# Fitting a minibinder to a sigma-70 ECF-like domain

A phenylalanine, the second of an adjacent pair, offered its ring beside a leucine-rich stretch of helix bordered by acidic side chains. This surface belonged to the target, an RNA polymerase sigma-70 ECF-like HTH domain-containing protein from the Bacteroidota/Chlorobiota group. The binder was a three-helix miniprotein of 94 residues.

Target sequence: MTLEEALAQPSARLELLLDLDEALNRLGELDERLVQVVEYHFFAGLSQQEIADKLGVSVRTVRRDWIKAKAWLTRELRAYDPDPPNR

Starting binder: DDEEDDERLERLMEREEAIIKILRAFRKRLRKIRKAAEEDDGGESREELLEKYAFLFEEALSDLREEAKKNGDDDLFADFLAGLSNLAKAARKR

Predicted starting complex, target first:
């Protein structure tokens, strides 16, 4: 998978990446470990067990952190959906 | 032998560190672009500003790729880009 798959429109892609960066920054202000779990998973390709071993916590803790981080990021990035939300 | 396993683990850990370093450089470039765009007072629309700074961002990506290539990390840069796409897809899942 390449950056080109995200490029339907260069300006839209930049906007998404800027929003993603801001969302990760805010997540780190809440709990830096949540950002570490995201980074290890998506960029370093570690399994939840490998992340648990690296961070010195249980797999259950990593799974919980992942659920929190994913929910947070989905909420922050969903706000840019062009379809108006049905609040 | 056990020392070959240790060396393999060390290489995996070095790969992890290198990709995180690329991510941090990438986010630093994004923040510079955000700041420049927020301070831009040239009368351009939001869409025009995004197009303008998208061009500069593509140049910044090219610079990061060349730096990774210089370090022998071109394959890691490709993996980094895949990680960005996967994260964006996961965060926007319906």
């Amino acid at each position: 998978m390449t950056l080109e798959e995200a490029l339907a429109q260069p300006s839209a892609r930049l906007e998404l990446l800027l929003d993603l960066d801001e969302a990760l920054n805010r997540l780190g202000e809440l709990d830096e470990r949540l950002v570490q779990v995201v980074e290890y998973h998506f960029f370093a390709g570690l399994s939840q067990q490998e992340i648990a071993d690296k961070l010195g916590v249980s797999v259950r803790t990593v799974r919980r952190d992942w659920i929190k981080a994913k929910a947070w990021l989905t909420r922050e990035l969903r706000a840019y959906d062009p379809d108006p939300p049905n609040r | 032998d056990d020392e070959e396993d240790d060396e393999r683990l060390e290489r995996l850990m070095e790969r992890e560190e290198a990709i995180i370093k690329i991510l941090r450089a990438f986010r630093k470039r994004l923040r510079k672009i955000r700041k420049a765009a927020e301070e831009d007072d040239g009368g351009e629309s939001r869409e025009e500003l995004l197009e303008k700074y998208a061009f500069l961002f593509e140049e910044a990506l090219s610079d990061l790729r060349e730096e990774a290539k210089k370090n022998g990390d071109d394959d890691l840069f490709a993996d980094f880009l895949a990680g960005l796409s996967n994260l964006a897809k996961a965060a926007r899942k319906r």

Every structure and every effect on binding described here came from computation, not experiment.

The binder's first helix ran from target Phe43 to target Leu14, Leu17 and Leu18. Its second helix met the target around Pro10 and Glu15, and its third reached target Phe42, Phe43, Leu73 and Leu77. A script chose the replacements, and each candidate was built on and compared with the template, meaning the best design up to that point.

## Phe26→Gln

For this binder, Phe26→Gln was predicted to hinder binding severely. The phenylalanine, in the first helix, had rested against target Leu17, and the candidate could not be placed reliably on the target. A polar amide was probably a poor substitute for a ring beside that leucine.

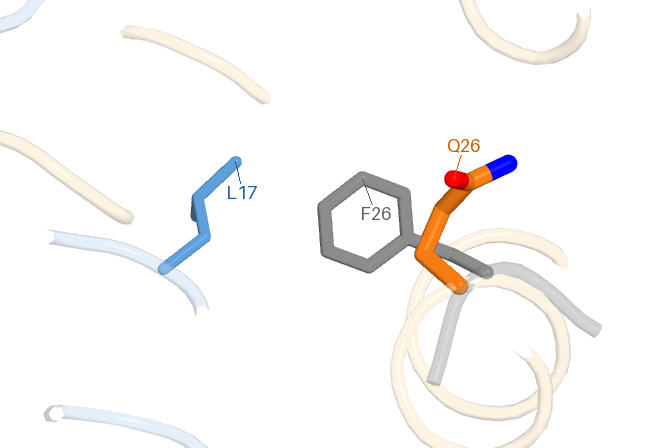
Binder Phe26→Gln near target Leu17, with the old side chain in gray, the new one in orange and target residues in blue. Here and below, any dashes link polar atoms that lie close in one sampled model; the text follows the consensus of the predictions, so the two can differ.

## Leu23→Lys + Leu84→Phe

The modelled interaction of the Leu23→Lys + Leu84→Phe candidate kept roughly the template's strength. Lys23 gave up the leucine's contact with target Phe43 but formed a salt bridge with target Glu39. In the third helix, Phe84 kept target Phe43 and added target Leu17 and Leu20. Gains and losses may have cancelled, and neither replacement was kept.

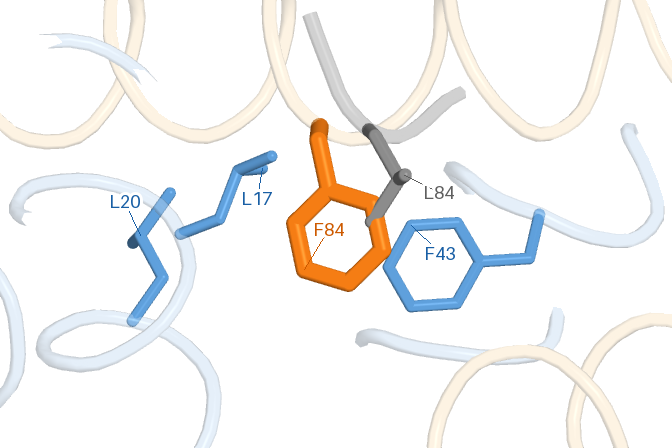
Binder Leu84→Phe with target Leu17, Leu20 and Phe43.

## Arg34→Ile + Phe57→Tyr

Taking on Arg34→Ile + Phe57→Tyr cost the binder predicted affinity. Arg34 had lain against target Leu18, hydrogen-bonded to its backbone and paired with target Asp21. Phe57, in the second helix, had covered target Leu14 and Leu17. No dependable complex emerged, so either the lost charge or the new hydroxyl near the leucines could have been responsible.

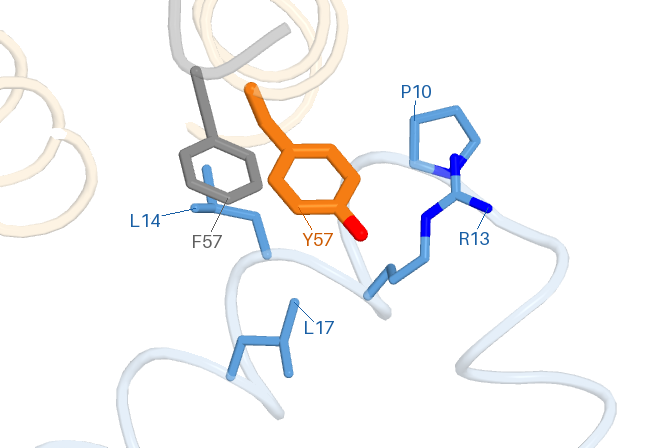
Binder Phe57→Tyr with target Pro10, Arg13, Leu14 and Leu17.

## Ala90→Gly

The Ala90→Gly candidate bound less tightly than the template in the model. The alanine's methyl group had touched target Phe42, whereas glycine only grazed target Thr74. Removing that small nonpolar contact probably mattered, and glycine may also have loosened the third helix.

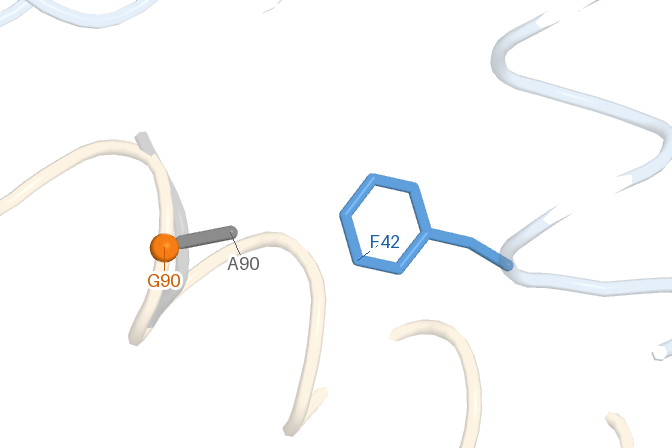
Binder Ala90→Gly beside target Phe42.

## Glu16→Asp + Leu87→Trp

Glu16→Asp + Leu87→Trp disfavored binding in the prediction. The shorter Asp16 kept the salt bridge to target Lys54 but no longer reached target Ala44 or Leu46. Leu87 had nestled among target Leu20, Val38, Phe42 and Phe43, and tryptophan exchanged Val38 and Phe43 for target Leu77. Binder Ala91 also lost its hold on target Leu73 and Thr74. The bulky ring may have displaced the helix, though the two effects were not separated.

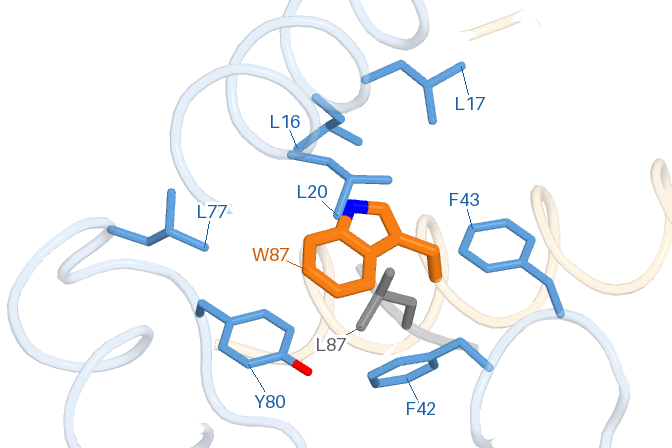
Binder Leu87→Trp with target residues including Leu20, Phe42, Phe43 and Leu77.

## Phe26→Tyr + Arg34→Met

With Phe26→Tyr + Arg34→Met in place, computed binding was weaker than for the template. The candidate's position on the target was uncertain. Tyrosine brought a hydroxyl to the ring that had faced target Leu17, while methionine could not reproduce the arginine's salt bridge to target Asp21. Either might explain the loss.

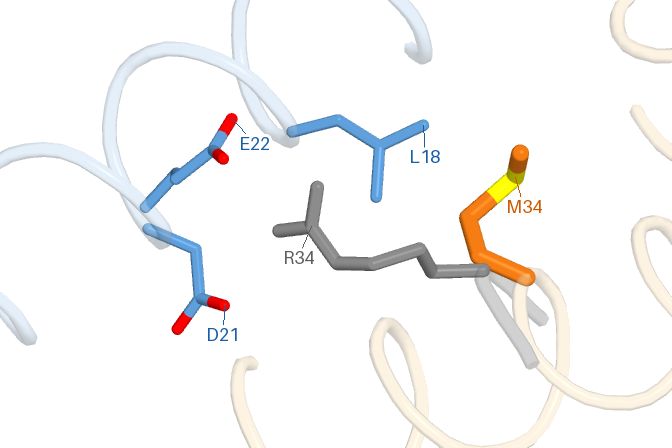
Binder Arg34→Met with target Leu18, Asp21 and Glu22.

## Ile19→Lys + Tyr53→Val

Ile19→Lys + Tyr53→Val sharply hindered predicted binding. Ile19 had leaned on target Phe43, and Tyr53 had only brushed target Leu14. The model found no trustworthy arrangement for this candidate. A charge beside the phenylalanine was one plausible cause, and a binder fold weakened by losing the tyrosine ring was another.

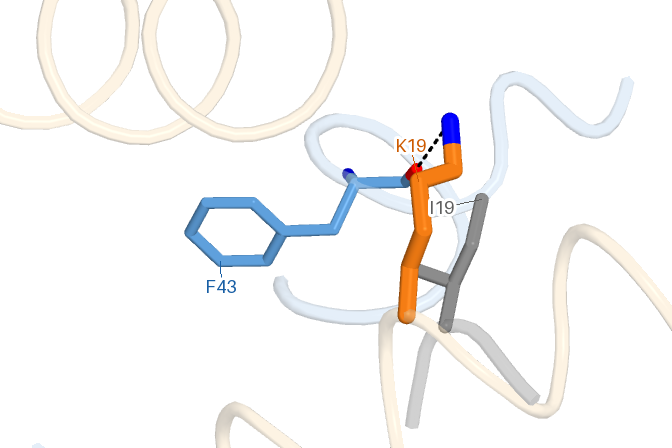
Binder Ile19→Lys near target Phe43.

## Leu87→Tyr

The Leu87→Tyr candidate lost modelled interaction strength against the template, and its placement was unreliable. Together with the tryptophan candidate, this suggested that the hollow lined by target Leu20, Val38, Phe42 and Phe43 suited a leucine better than a large aromatic side chain.

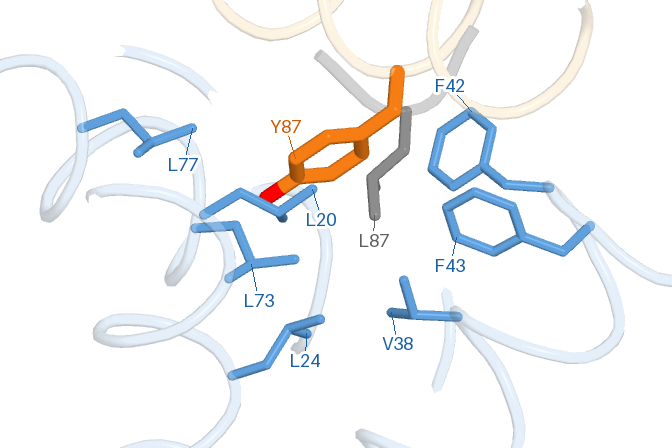
Binder Leu87→Tyr with target residues including Leu20, Val38, Phe42 and Phe43.

## Ala91→Val

Giving the binder Ala91→Val brought a predicted improvement in binding. Near the end of the third helix, valine kept the alanine's contacts with target Leu73 and Leu77 and its backbone hydrogen bond to target Thr74. The partners were unchanged, so the extra methyl groups presumably filled the same nonpolar space more snugly. This candidate became the template.

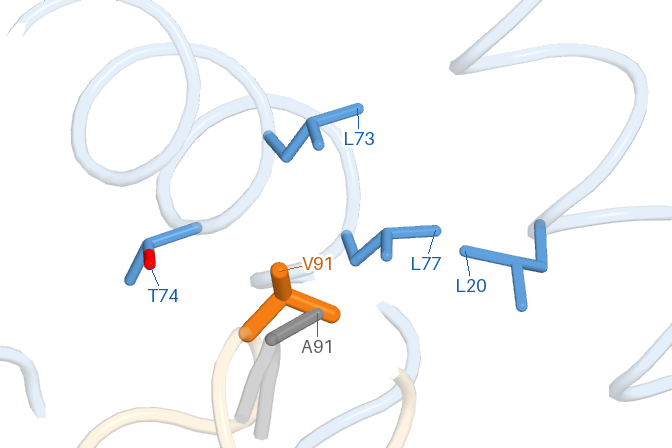
Binder Ala91→Val with target Leu20, Leu73, Thr74 and Leu77.

## Ile19→Met + Arg94→Gln

The Ile19→Met + Arg94→Gln candidate was expected to bind more tightly than the template. Met19 met target Phe43, as isoleucine had. At the binder's tail, Arg94 had made only a glancing contact, and Gln94 found no steady partner. Flexible methionine may have fitted the ring better, but the contacts did not show which replacement helped. Both joined Val91 in the template.

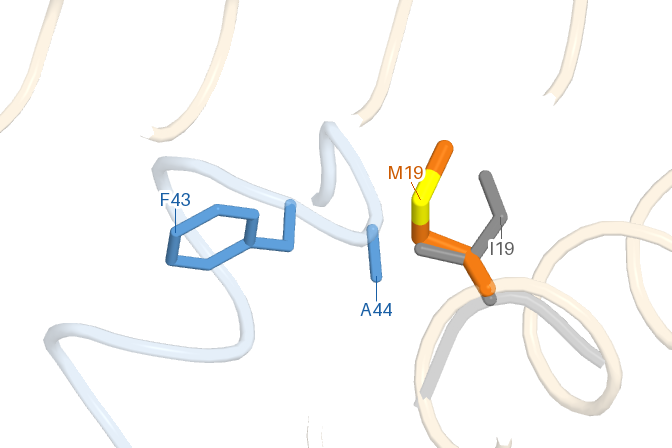
Binder Ile19→Met with target Phe43 and Ala44.

## Leu23→Ile

Leu23→Ile was computed to disfavor binding. Both side chains touched target Glu39 and Phe43, so the contacts offered no explanation. Isoleucine branches closer to the backbone, which may have sat less comfortably in the first helix.

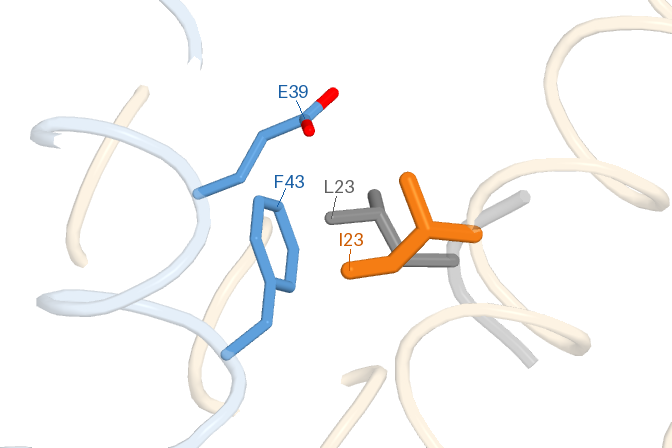
Binder Leu23→Ile with target Glu39 and Phe43.

## Leu84→Phe

With Leu84→Phe alone, predicted binding was weaker than for the template. Leu84 by then touched target Leu17 and Phe43, and the ring added target Leu20. Elsewhere, however, binder Ile33 parted from target Leu14 and binder Arg34 from target Leu18. The extra bulk may have nudged the first helix away. Its earlier neutral showing had come alongside Lys23 and on a different template.

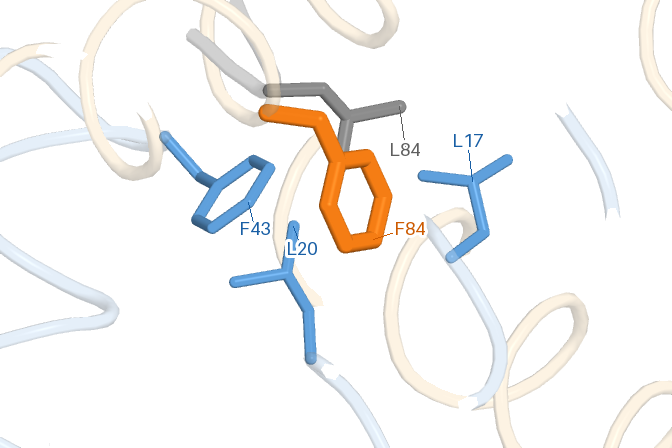
Binder Leu84→Phe with target Leu17, Leu20 and Phe43.

## Arg34→Lys + Phe57→Val

For this binder, Arg34→Lys + Phe57→Val greatly hindered modelled binding. In the template, Arg34 lay against target Leu18 and Glu22. Lysine stayed by Leu18 and formed a salt bridge with Glu22, but lost the hydrogen bond to the Leu18 backbone. The smaller Val57 reached target Leu14 but not Leu17. Keeping a positive charge did not rescue the pair.

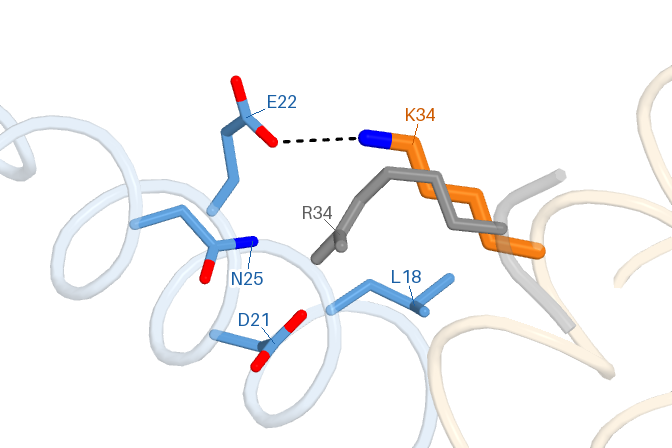
Binder Arg34→Lys with target Leu18, Asp21, Glu22 and Asn25.

## Leu30→Tyr + Leu61→Glu

The computed interaction of the Leu30→Tyr + Leu61→Glu candidate lost much strength against the template. Leu30 had spanned target Leu17, Leu18 and Asp21, of which tyrosine retained only Leu18. Leu61 had skimmed target Arg13, yet glutamate made no lasting contact despite the complementary charge. Binder Glu16 also ended up near the like-charged target Glu50, suggesting a wider shift in the fit.

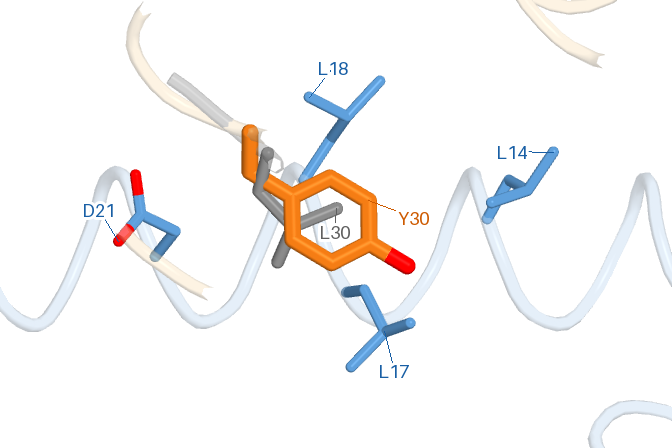
Binder Leu30→Tyr with target Leu14, Leu17, Leu18 and Asp21.

## Arg34→Tyr

Adopting Arg34→Tyr meant a large predicted loss of binding. Tyrosine still touched target Leu18 but lost the hydrogen bond to its backbone and the contact with target Glu22. This candidate isolated position 34. Consistent with the paired isoleucine, methionine and lysine candidates, it suggested that the acidic border favored arginine's combination of reach, charge and hydrogen bonding.

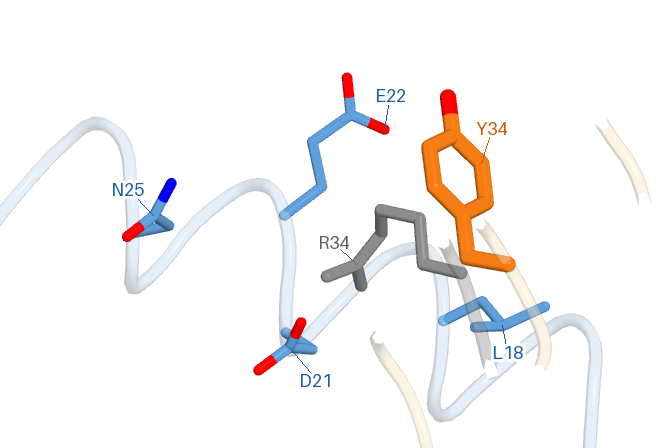
Binder Arg34→Tyr with target Leu18, Asp21, Glu22 and Asn25.

## Met19→Lys + Leu50→Phe

The Met19→Lys + Leu50→Phe candidate was predicted to bind far less tightly than the template. Lys19 kept target Phe43 and added Ala44, while Phe50 kept target Leu14 and Glu15 and added Leu18. Meanwhile, binder Ile33 left target Leu14 and binder Ala54 left target Pro10. The new contacts may have come at the price of crowding, or of a charge in nonpolar surroundings.

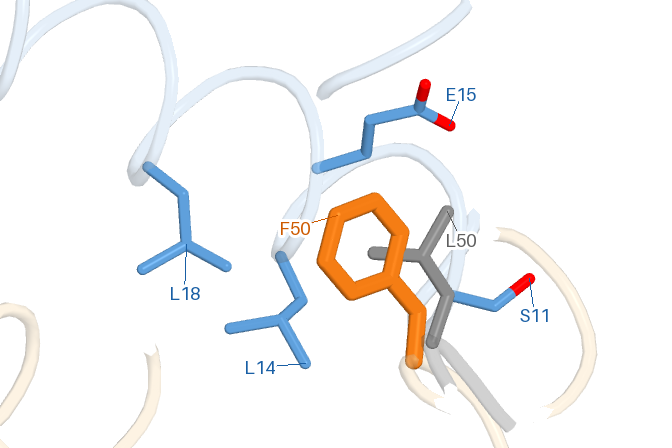
Binder Leu50→Phe with target Ser11, Leu14, Glu15 and Leu18.

## Ala54→Met + Phe80→Ser

Ala54→Met + Phe80→Ser strongly disfavored binding in the model. Binder Ala54 had sat close to target Pro10, and binder Phe80 against target Phe43. No credible bound structure was obtained. Methionine may have overfilled a tight spot, serine removed an aromatic contact, and their shares of the loss remained unknown.

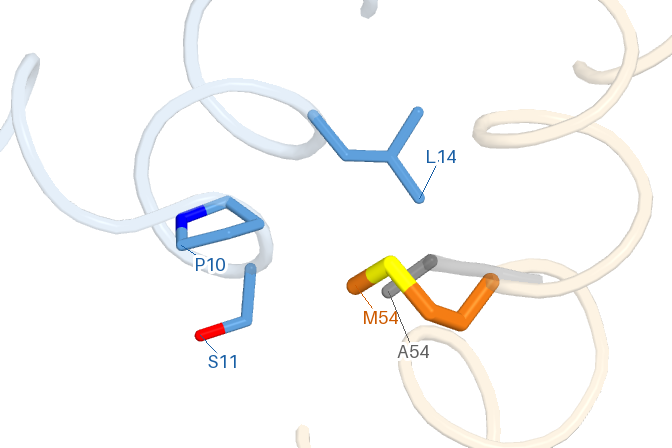
Binder Ala54→Met with target Pro10, Ser11 and Leu14.

## Ala90→Val

With Ala90→Val in place, expected binding was about the same as for the template. Valine kept target Phe42 and also reached target Trp66 and Lys70, but binder Arg34 lost target Leu18 and binder Leu84 lost target Leu17. Set beside the glycine result, this suggested that a methyl group was useful here and more bulk brought no net gain. Alanine stayed.

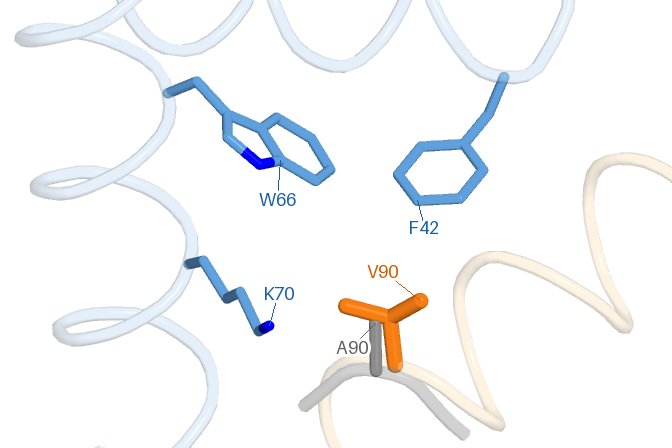
Binder Ala90→Val with target Phe42, Trp66 and Lys70.

## Glu3→Pro + Arg92→Tyr

For this binder, Glu3→Pro + Arg92→Tyr was predicted to help binding greatly. Position 3 had no steady target contact before or after. Arg92, just beyond the third helix, had also lacked a partner, but tyrosine settled against target Leu3, Leu16 and Leu77 and hydrogen-bonded to the Leu16 backbone. Binder Gln94 reached target Leu3 too, and binder Arg24 paired with target Glu39. The contacts pointed to tyrosine as the likelier cause, although it was never tested alone. Both replacements were kept.

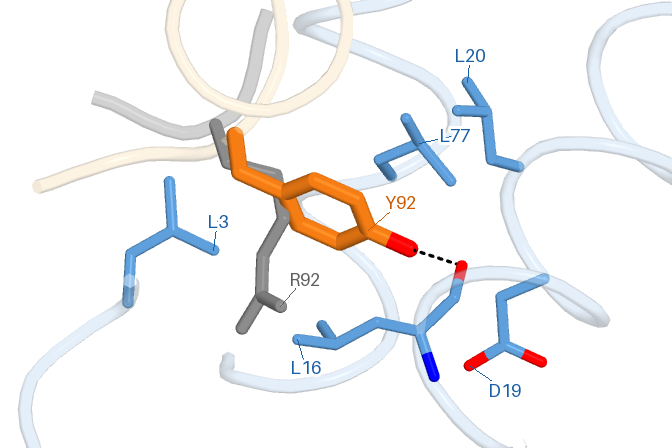
Binder Arg92→Tyr with target Leu3, Leu16, Asp19, Leu20 and Leu77.

## The resulting design

That candidate was the best overall, carrying Glu3→Pro + Ile19→Met + Ala91→Val + Arg92→Tyr + Arg94→Gln. Its predicted binding was far better than that of the starting binder, and its interface was modelled with confidence.

Final binder: DDPEDDERLERLMEREEAMIKILRAFRKRLRKIRKAAEEDDGGESREELLEKYAFLFEEALSDLREEAKKNGDDDLFADFLAGLSNLAKAVYKQ

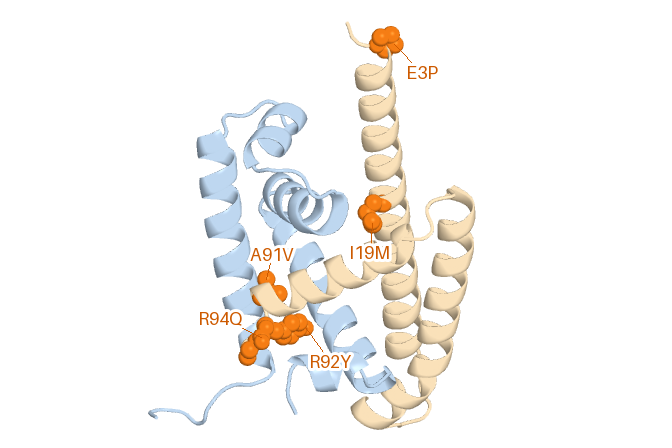
The final complex, with the target in pale blue, the binder in pale orange and side chains that differ from the start as orange spheres.

## What this target wants from a binder

The predictions favored a well-fitted nonpolar center. Binder Met19, Leu23, Phe80, Leu84 and Leu87 surrounded target Phe43, and single replacements supported leucine at 23, 84 and 87. Binder Phe26, Leu30, Ile33, Leu50 and Phe57 covered the strip of target Leu14, Leu17 and Leu18, with the clearest evidence for a nonpolar side chain at 26.

Around that center, the models favored complementary charges. Binder Arg34 bonded to the target's Leu18 backbone and Glu22, and every candidate that replaced it fared worse. Binder Arg24, Arg27 and Arg46 met other acidic target residues, while binder Glu16 and Glu58 paired with target Lys54 and Arg13, respectively.

The predicted room for improvement lay mainly at the end of the third helix. The favored arrangement was alanine or valine at 90, valine at 91 against target Leu73 and Leu77, and probably tyrosine at 92, offering both a ring and a hydrogen bond.

The predictions argued against glutamine at 26, glycine at 90, isoleucine at 23 and aromatic rings at 84 or 87. Less certainly, because these came in pairs, they also argued against lysine at 19, extra bulk at 30, 50 or 54, and losing the rings at 57 or 80. A larger side chain that touched more of the target often came with lost contacts elsewhere, so the models favored additions that left the existing fit largely intact.